Scientist: The target is the tail terminator from Holosalinivirus: MIRPRKALRAELYRVLNEALSVDVVVQRQTESASEELVMIEAPSTPKRGDIKADTGHRIDQTVRIHTRFPKGAADVSRREELASQAIDALDAATIDPTDHRVVHWPREPDEEDPVGYDLDGGDRALDLLLTYRLHTQIKATI

The starting minibinder is: DEKQIIEDFEDTMEFYKENSKDPKSIKSSYEAYVRWVKKNFGPGKAKKIIKSFKKIFKKIIKEYIKEKGQ

The two are predicted to dock like this:
């Protein structure tokens, strides 16, 4: 049986990579050559407390929208456009990880808008963090 | 530290091998990791880490082509 976090990332990769025209990546570093990319971050486990079922997992899954601009050319609307596309693609898809089901896919993720930052060479990056707070269950065996 | 970075790279390469429709994702990720290591480590340590990355990358590309190309 595949681990739920790995299965979830694979399913998000499939959906987002098919729906979006920008690069979809899973690596953690920011030294990509691409100016626009969507990152499926490593999922995190919230603190234990609310989930007692042996078959259930709580997963916080962040999707990072990354845009890079030359000095003075930053465009907040492009980041928002990509975020809307990602949210819509995930909402429209049947998210069906191997061996696991997502109990309910939230319509809206939690959004975090970190301060923009400078990159080597004078480019400016604008990121948006979309965090889905999910509950997964092991699928019934046949 | 170095072991964890190499393990993270290997896991990432395995992910793309299993889930990517295009070997470009594998190559682009390898190049991004190499750039990151060169930026964040001294040249001796970076060379050692990149040697491990290259070995893993070559293995993964060979397996990917075999699985996709037949």
């Amino acid at each position: 049986m595949i681990r739920p976090r790995k299965a979830l990332r694979a399913e998000l990769y499939r959906v987002l990579n098919e729906a979006l025209s920008v690069d979809v990546v899973v690596q953690r570093q920011t030294e990509s050559a691409s100016e626009e990319l969507v990152m499926i971050e490593a999922p995190s486990t919230p603190k234990r407390g609310d989930i007692k079922a042996d078959t259930g997992h709580r997963i916080d899954q962040t999707v990072r929208i990354h845009t890079r601009f030359p000095k003075g050319a930053a465009d907040v609307s492009r980041r928002e456009e990509l975020a809307s596309q990602a949210i819509d693609a995930l909402d429209a898809a049947t998210i069906d990880p191997t061996d696991h089901r997502v109990v309910h896919w939230p319509r809206e993720p939690d959004e975090e808008d970190p301060v923009g930052y400078d990159l080597d060479g004078g480019d400016r990056a604008l990121d948006l963090l979309l965090t889905y707070r999910l509950h997964t269950q092991i699928k019934a065996t046949i | 530290d170095e072991k964890q970075i190499i393990e993270d790279f290997e896991d990432t390469m395995e992910f793309y091998k299993e889930n990517s429709k295009d070997p470009k994702s594998i190559k682009s990720s390898y190049e991004a990791y190499v750039r990151w290591v060169k930026k964040n480590f001294g040249p001796g340590k970076a060379k050692k880490i990149i040697k491990s990355f290259k070995k893993i990358f070559k293995k993964i590309i060979k397996e990917y082509i075999k699985e996709k190309g037949q």

Every structure and effect we discuss comes from a prediction model, so real binding may differ.

The first design changes glutamine 4 to glutamate, asparagine 19 to histidine and glutamate 31 to arginine. Only Asn19 has steady target contacts, with Ala10 and Tyr13. What happens?

Colleague: The combination is predicted to be very harmful. No reliable binding arrangement emerges, and no single substitution can be blamed.

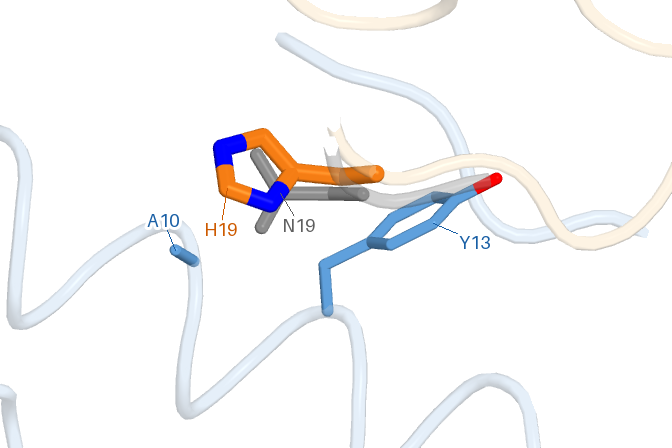
Asparagine 19 to histidine beside target Ala10 and Tyr13, with the old side chain gray, the new one orange and target residues blue. Only one of the repeated predictions is pictured each time, with dashes for its possible hydrogen bonds; the text goes by what most predictions agree on, which may be fewer bonds.

Scientist: From the start again, take aspartate 8 to asparagine, tyrosine 16 to leucine and lysine 39 to isoleucine. Asp8 pairs with target Arg28, and Lys39 with target Glu31 and Asp120. Tyr16 lies against target Tyr13 and Val26, hydrogen bonding to Gln27 and the Val26 backbone.

Colleague: This is also predicted to be very harmful, leaving the binder's placement uncertain. Removing both charges and the tyrosine hydroxyl may sacrifice too much polar bonding.

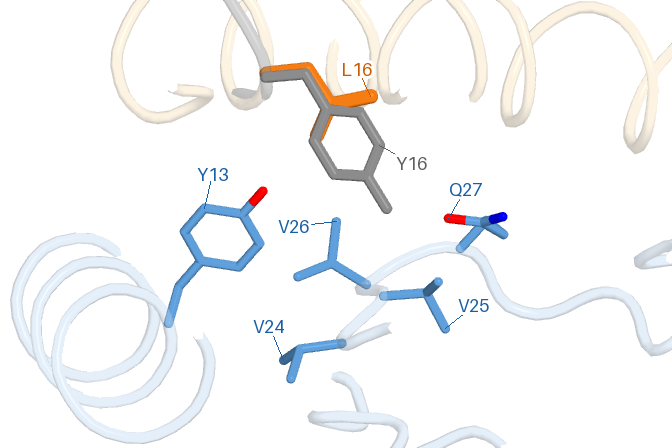
Tyrosine 16 to leucine, overlaid on the earlier pose near target Tyr13, Val26 and Gln27.

Scientist: What about isoleucine 5 to valine, phenylalanine 15 to isoleucine and serine 25 to glutamine? Ile5 has no steady partner, Phe15 covers target Arg9, Ala10, Tyr13 and Val26, and Ser25, in the second helix, grazes Tyr13.

Colleague: These are predicted to be helpful, giving us the current lead. Ile15 keeps the same partners, while the longer Gln25 hydrogen bonds to target Tyr13 and the Val24 backbone. The binder shifts, gaining salt bridges to target Arg3 and Arg5 but losing one to Lys6. Glutamine's reach may contribute.

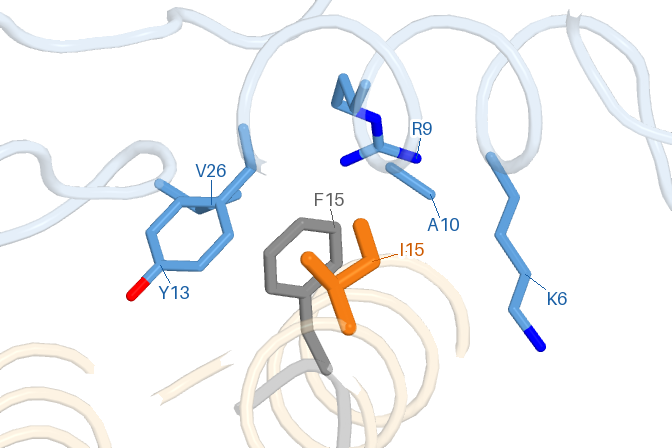
Phenylalanine 15 to isoleucine among target Arg9, Ala10, Tyr13 and Val26.

Scientist: On that lead, try threonine 12 to isoleucine, glutamate 14 to aspartate and serine 29 to glutamine. Thr12 rests on target Val26, Glu14 pairs with Lys6, and Ser29 brushes Arg28.

Colleague: The prediction is that this is harmful. Positions 12 and 14 keep their partners, and binder Gln29 reaches target Val25 and Gln29. However, binder Asp11 loses its salt bridge to target Arg9, and aromatic contacts with Arg28 disappear, which may outweigh the gains.

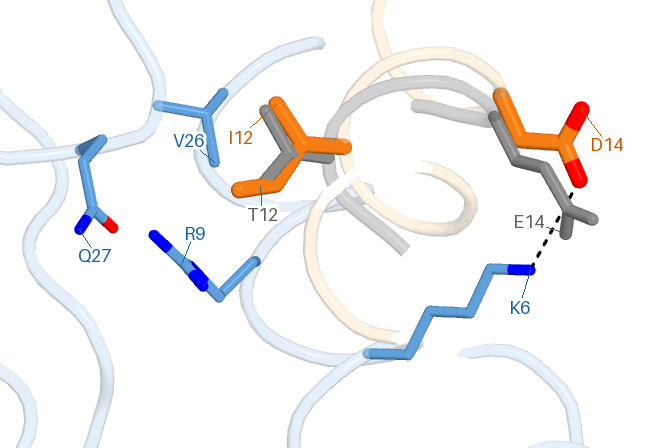
Threonine 12 to isoleucine and glutamate 14 to aspartate near target Lys6, Arg9 and Val26.

Scientist: Suppose threonine 12 to isoleucine and glutamate 14 to aspartate come with tyrosine 16 to phenylalanine instead. Tyr16 still touches target Tyr13 and bonds to the Val26 backbone.

Colleague: That is predicted to be very harmful, with no dependable docking. Phenylalanine cannot make that hydrogen bond, which may matter in this setting.

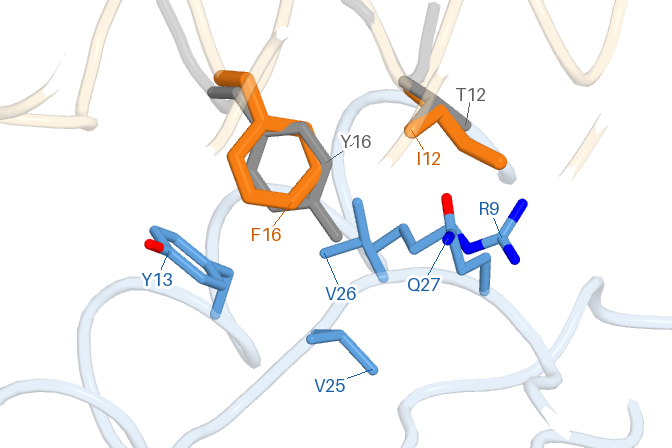
Tyrosine 16 to phenylalanine and threonine 12 to isoleucine near target Arg9, Tyr13 and Val26.

Scientist: Next come asparagine 19 to histidine, serine 20 to alanine and serine 29 to glutamine. Asn19 leans on target Tyr13, while the serines only skim Tyr13 and Arg28, respectively.

Colleague: Together they are predicted to be helpful, and this becomes the current lead. His19 meets target Tyr13 and Arg14, its backbone bonding to Asn17, which binder Lys21 now also engages. Ala20 contributes little contact, and binder Gln29 bonds to the target's Val26 backbone. The binder probably grips both helix and strand better. His19 and Gln29 each appeared in a poorer design, so context matters.

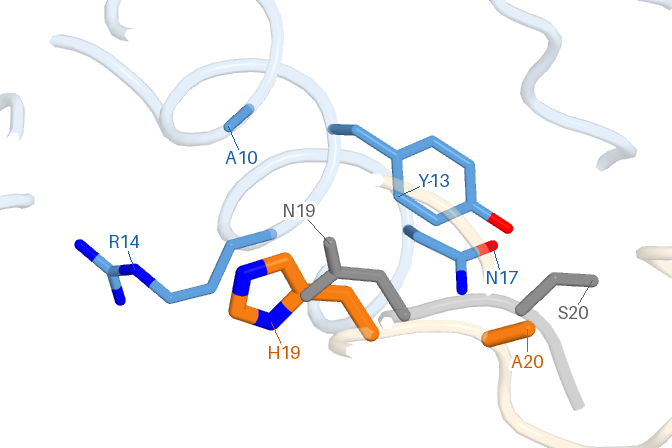
Asparagine 19 to histidine and serine 20 to alanine beside target Tyr13, Arg14 and Asn17.

Scientist: From there, how do tyrosine 16 to phenylalanine, alanine 20 to tyrosine and alanine 32 to glycine fare? Tyr16 retains its partners, Ala20 lightly contacts target Tyr13 and Asn17, and Ala32 brushes target Gln29.

Colleague: They are predicted to be very harmful, and the complex becomes uncertain. Besides the missing hydroxyl at 16, Tyr20 may crowd the interface, and glycine may loosen the second helix.

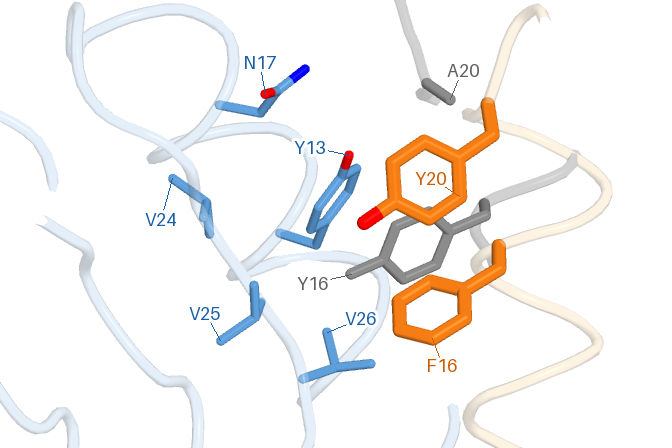
Tyrosine 16 to phenylalanine and alanine 20 to tyrosine near target Tyr13, Asn17 and Val26.

Scientist: Consider glutamate 14 to tyrosine, isoleucine 15 to phenylalanine and tryptophan 36 to asparagine. Glu14 pairs with target Lys6, Ile15 sits against Arg9, Ala10 and Tyr13, and Trp36 now lacks a steady partner.

Colleague: Here the predicted effect is very harmful, without a credible placement. Phe15 was accommodated at the start, so its bulk alone is a weak explanation. Losing the charge at 14 or the tryptophan may contribute.

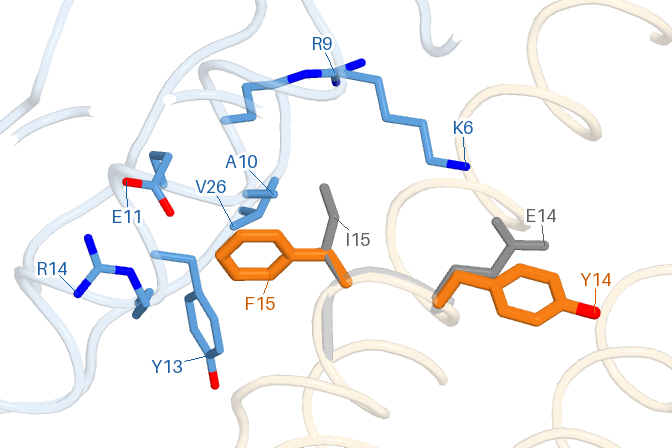
Isoleucine 15 to phenylalanine and glutamate 14 to tyrosine, overlaid on the earlier pose near target Lys6, Ala10 and Tyr13.

Scientist: And threonine 12 to isoleucine, tyrosine 16 to asparagine and phenylalanine 57 to tyrosine? Thr12 and Tyr16 both touch target Val26, while Phe57, in the third helix, has no regular target contact.

Colleague: No convincing complex forms, and the design is predicted to be very harmful. Asparagine may be too small to replace the ring against target Tyr13.

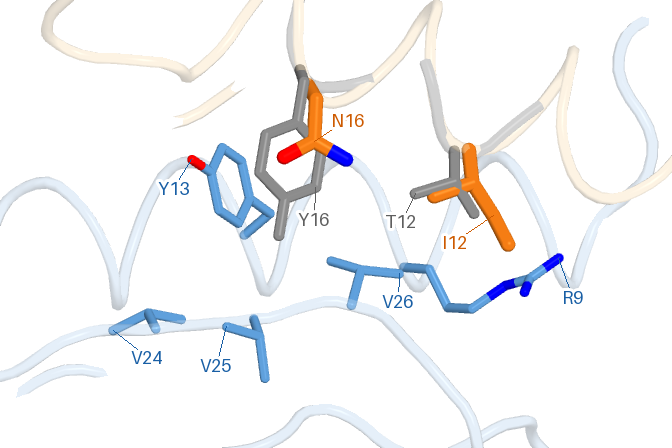
Tyrosine 16 to asparagine and threonine 12 to isoleucine, overlaid on the earlier pose near target Tyr13 and Val26.

Scientist: Now take glutamate 7 to arginine, tyrosine 16 to glutamate and alanine 32 to proline. Glu7 pairs with target Arg3, Tyr16 spans Tyr13 and Val26, and Ala32 skims target Gln29.

Colleague: These are predicted to be very harmful, with no settled orientation. Plausible causes include charge repulsion at Arg3, an acid against a largely nonpolar patch, and proline disrupting the helix.

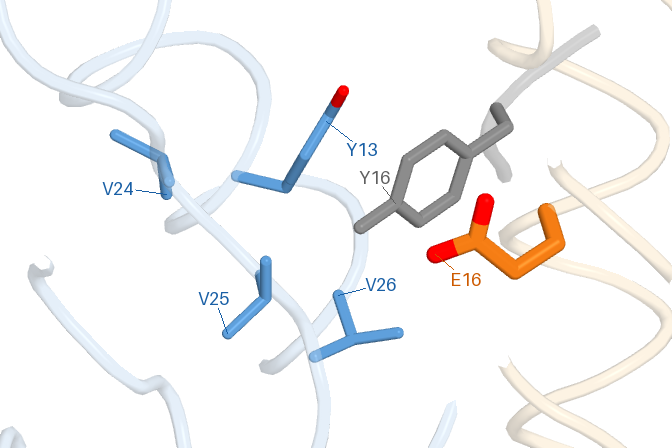
Tyrosine 16 to glutamate beside target Tyr13, Val25 and Val26.

Scientist: What of aspartate 11 to glutamate, threonine 12 to aspartate and isoleucine 15 to tryptophan? Asp11 pairs with target Lys6, Thr12 meets Val26, and Ile15 nestles against Arg9, Ala10 and Tyr13.

Colleague: Expect a very harmful effect, as the model cannot place the binder reliably. Tryptophan may be too large here, and aspartate is a poor neighbor for valine.

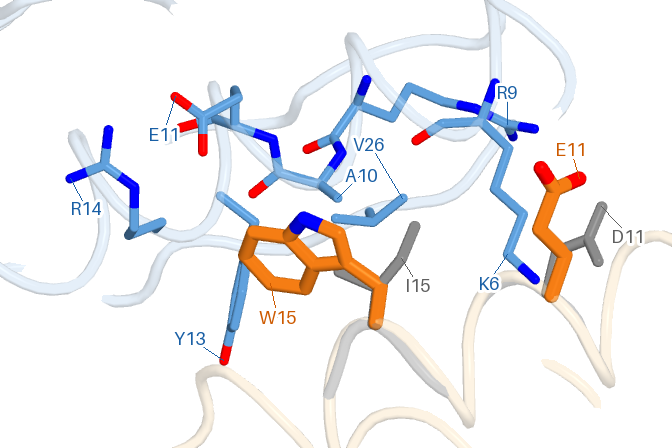
Isoleucine 15 to tryptophan and aspartate 11 to glutamate, overlaid on the earlier pose near target Lys6, Arg9 and Tyr13.

Scientist: Another design has tyrosine 16 to tryptophan, tyrosine 33 to phenylalanine and tryptophan 36 to phenylalanine. Tyr16 contacts target Tyr13 and Val26, Tyr33 grazes Val26 and Gln27, and Trp36 holds nothing steadily.

Colleague: Although all stay aromatic, this is predicted to be very harmful, and the docking is unresolved. Tryptophan may not reproduce tyrosine's fit and bonding geometry at 16.

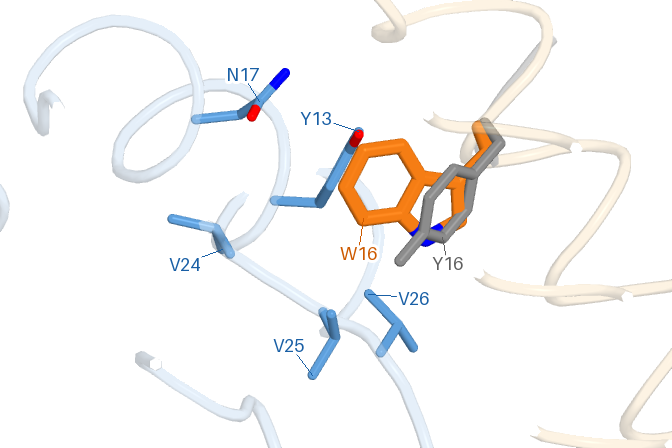
Tyrosine 16 to tryptophan, overlaid on the earlier pose near target Tyr13, Asn17 and Val26.

Scientist: How about aspartate 8 to glutamine, tyrosine 16 to methionine and glutamine 29 to isoleucine? Asp8 now pairs with target Arg9, and binder Tyr16 and Gln29 both bond to the target's Val26 backbone.

Colleague: The set is predicted to be very harmful, yielding no trustworthy arrangement. Giving up the salt bridge and both links to Val26 probably leaves too little anchoring.

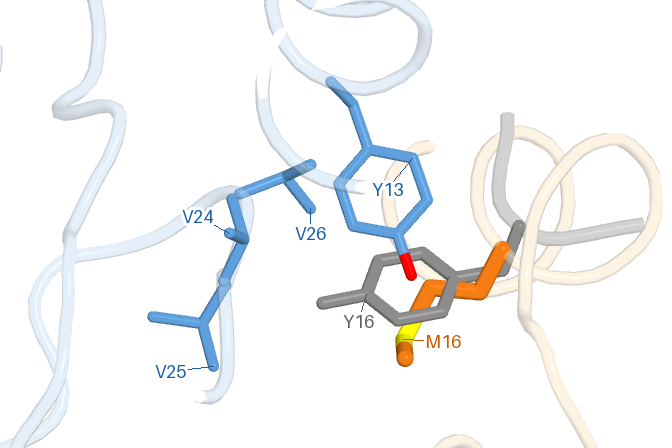
Tyrosine 16 to methionine near target Tyr13, Val24 and Val26.

Scientist: Try glutamate 14 to aspartate, tyrosine 16 to glutamine and tyrosine 33 to phenylalanine. The originals contact target Lys6, Tyr13 with Val26, and, faintly, Val26 with Gln27, respectively.

Colleague: That is predicted to be very harmful, though a complex does form. Asp14 keeps target Lys6, Phe33 meets Gln27, and Gln16 bonds to Tyr13 but abandons Val26. That loss, plus broken salt bridges to target Arg9 and Glu31, may explain it.

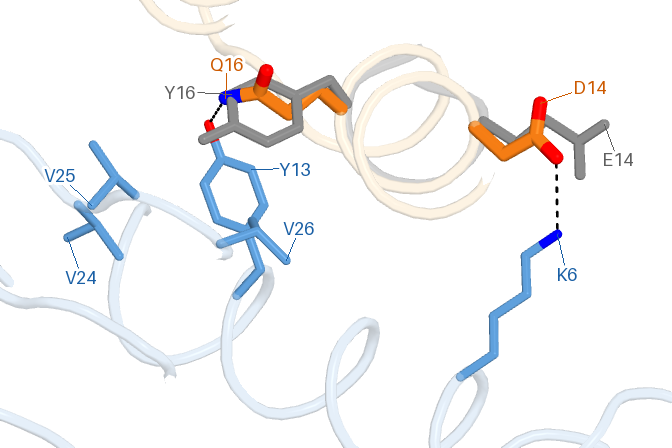
Tyrosine 16 to glutamine and glutamate 14 to aspartate near target Lys6, Tyr13 and Val26.

Scientist: Then there are tyrosine 16 to phenylalanine, serine 28 to leucine and alanine 32 to valine. Tyr16 holds target Tyr13 and Val26, Ser28 has no steady partner, and Ala32 just reaches target Gln29.

Colleague: This combination is predicted to be helpful and becomes the current lead. Phe16 keeps only target Tyr13, but Leu28 meets Asp23 and Val25, Val32 also covers Val25, and binder Thr12 bonds to Arg9. New hydrophobic contact along the strand may offset the lost hydroxyl, support that the earlier Phe16 designs lacked.

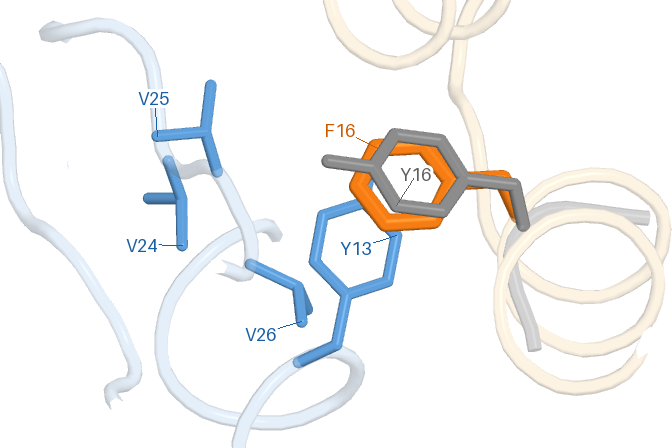
Tyrosine 16 to phenylalanine beside target Tyr13, Val25 and Val26.

Scientist: On this lead, consider phenylalanine 16 to asparagine, glutamine 29 to serine and arginine 35 to glutamate. Phe16 rests on target Tyr13, Gln29 touches Val25 and bonds to the Val26 backbone, and Arg35 brushes target Glu31 and Ser32.

Colleague: They are predicted to be very harmful. The binder shifts and Asn16 bonds to the target's Val26 backbone, but Ser29 makes only faint contact and Glu35 nothing steady. Binder Ile15 leaves Tyr13, and salt bridges to target Lys6 and Arg9 break. The new bond apparently cannot replace so much.

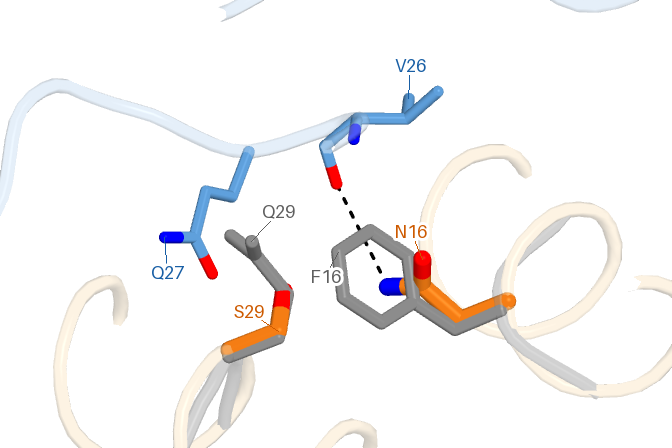
Phenylalanine 16 to asparagine and glutamine 29 to serine near target Val26 and Gln27, with the old binder overlaid on the new pose.

Scientist: Which design is best overall?

Colleague: The one that adds Phe16, Leu28 and Val32 to the retained Val5, Ile15, His19, Ala20, Gln25 and Gln29. It is predicted to be far better than the start, with a confidently modelled interface: DEKQVIEDFEDTMEIFKEHAKDPKQIKLQYEVYVRWVKKNFGPGKAKKIIKSFKKIFKKIIKEYIKEKGQ

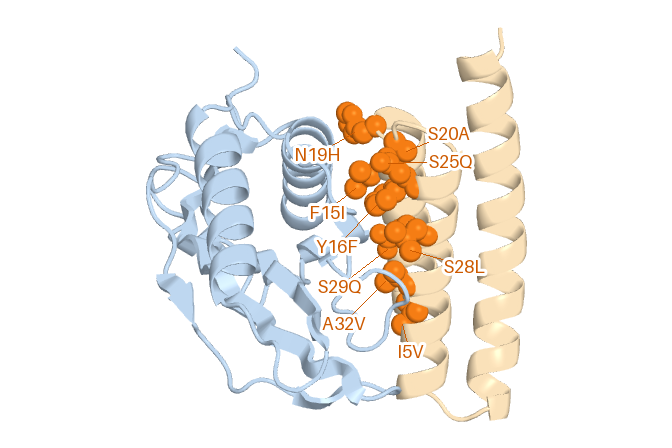
The whole final complex, with the target pale blue, the binder pale orange and side chains that differ from the start as orange spheres.

Scientist: So what does this target want from a binder?

Colleague: The predictions favor covering target Tyr13 with binder Ile15, an aromatic ring at 16 and His19. They favor acids at 8 and 11 facing target Arg9 and Lys6, with threonine at 12 between Arg9 and Val26. On the binder's second helix, Gln25 bonds to target Tyr13 and Asn17, Gln29 holds the Val26 backbone, and hydrophobic residues at 28 and 32 cover Val25.

Avoid nonaromatic residues or tryptophan at 16, and keep tyrosine there unless the strand has that extra hydrophobic support. Be wary of removing the acids or putting glycine or proline at 32. Since substitutions always come in groups here, each individual preference remains an inference.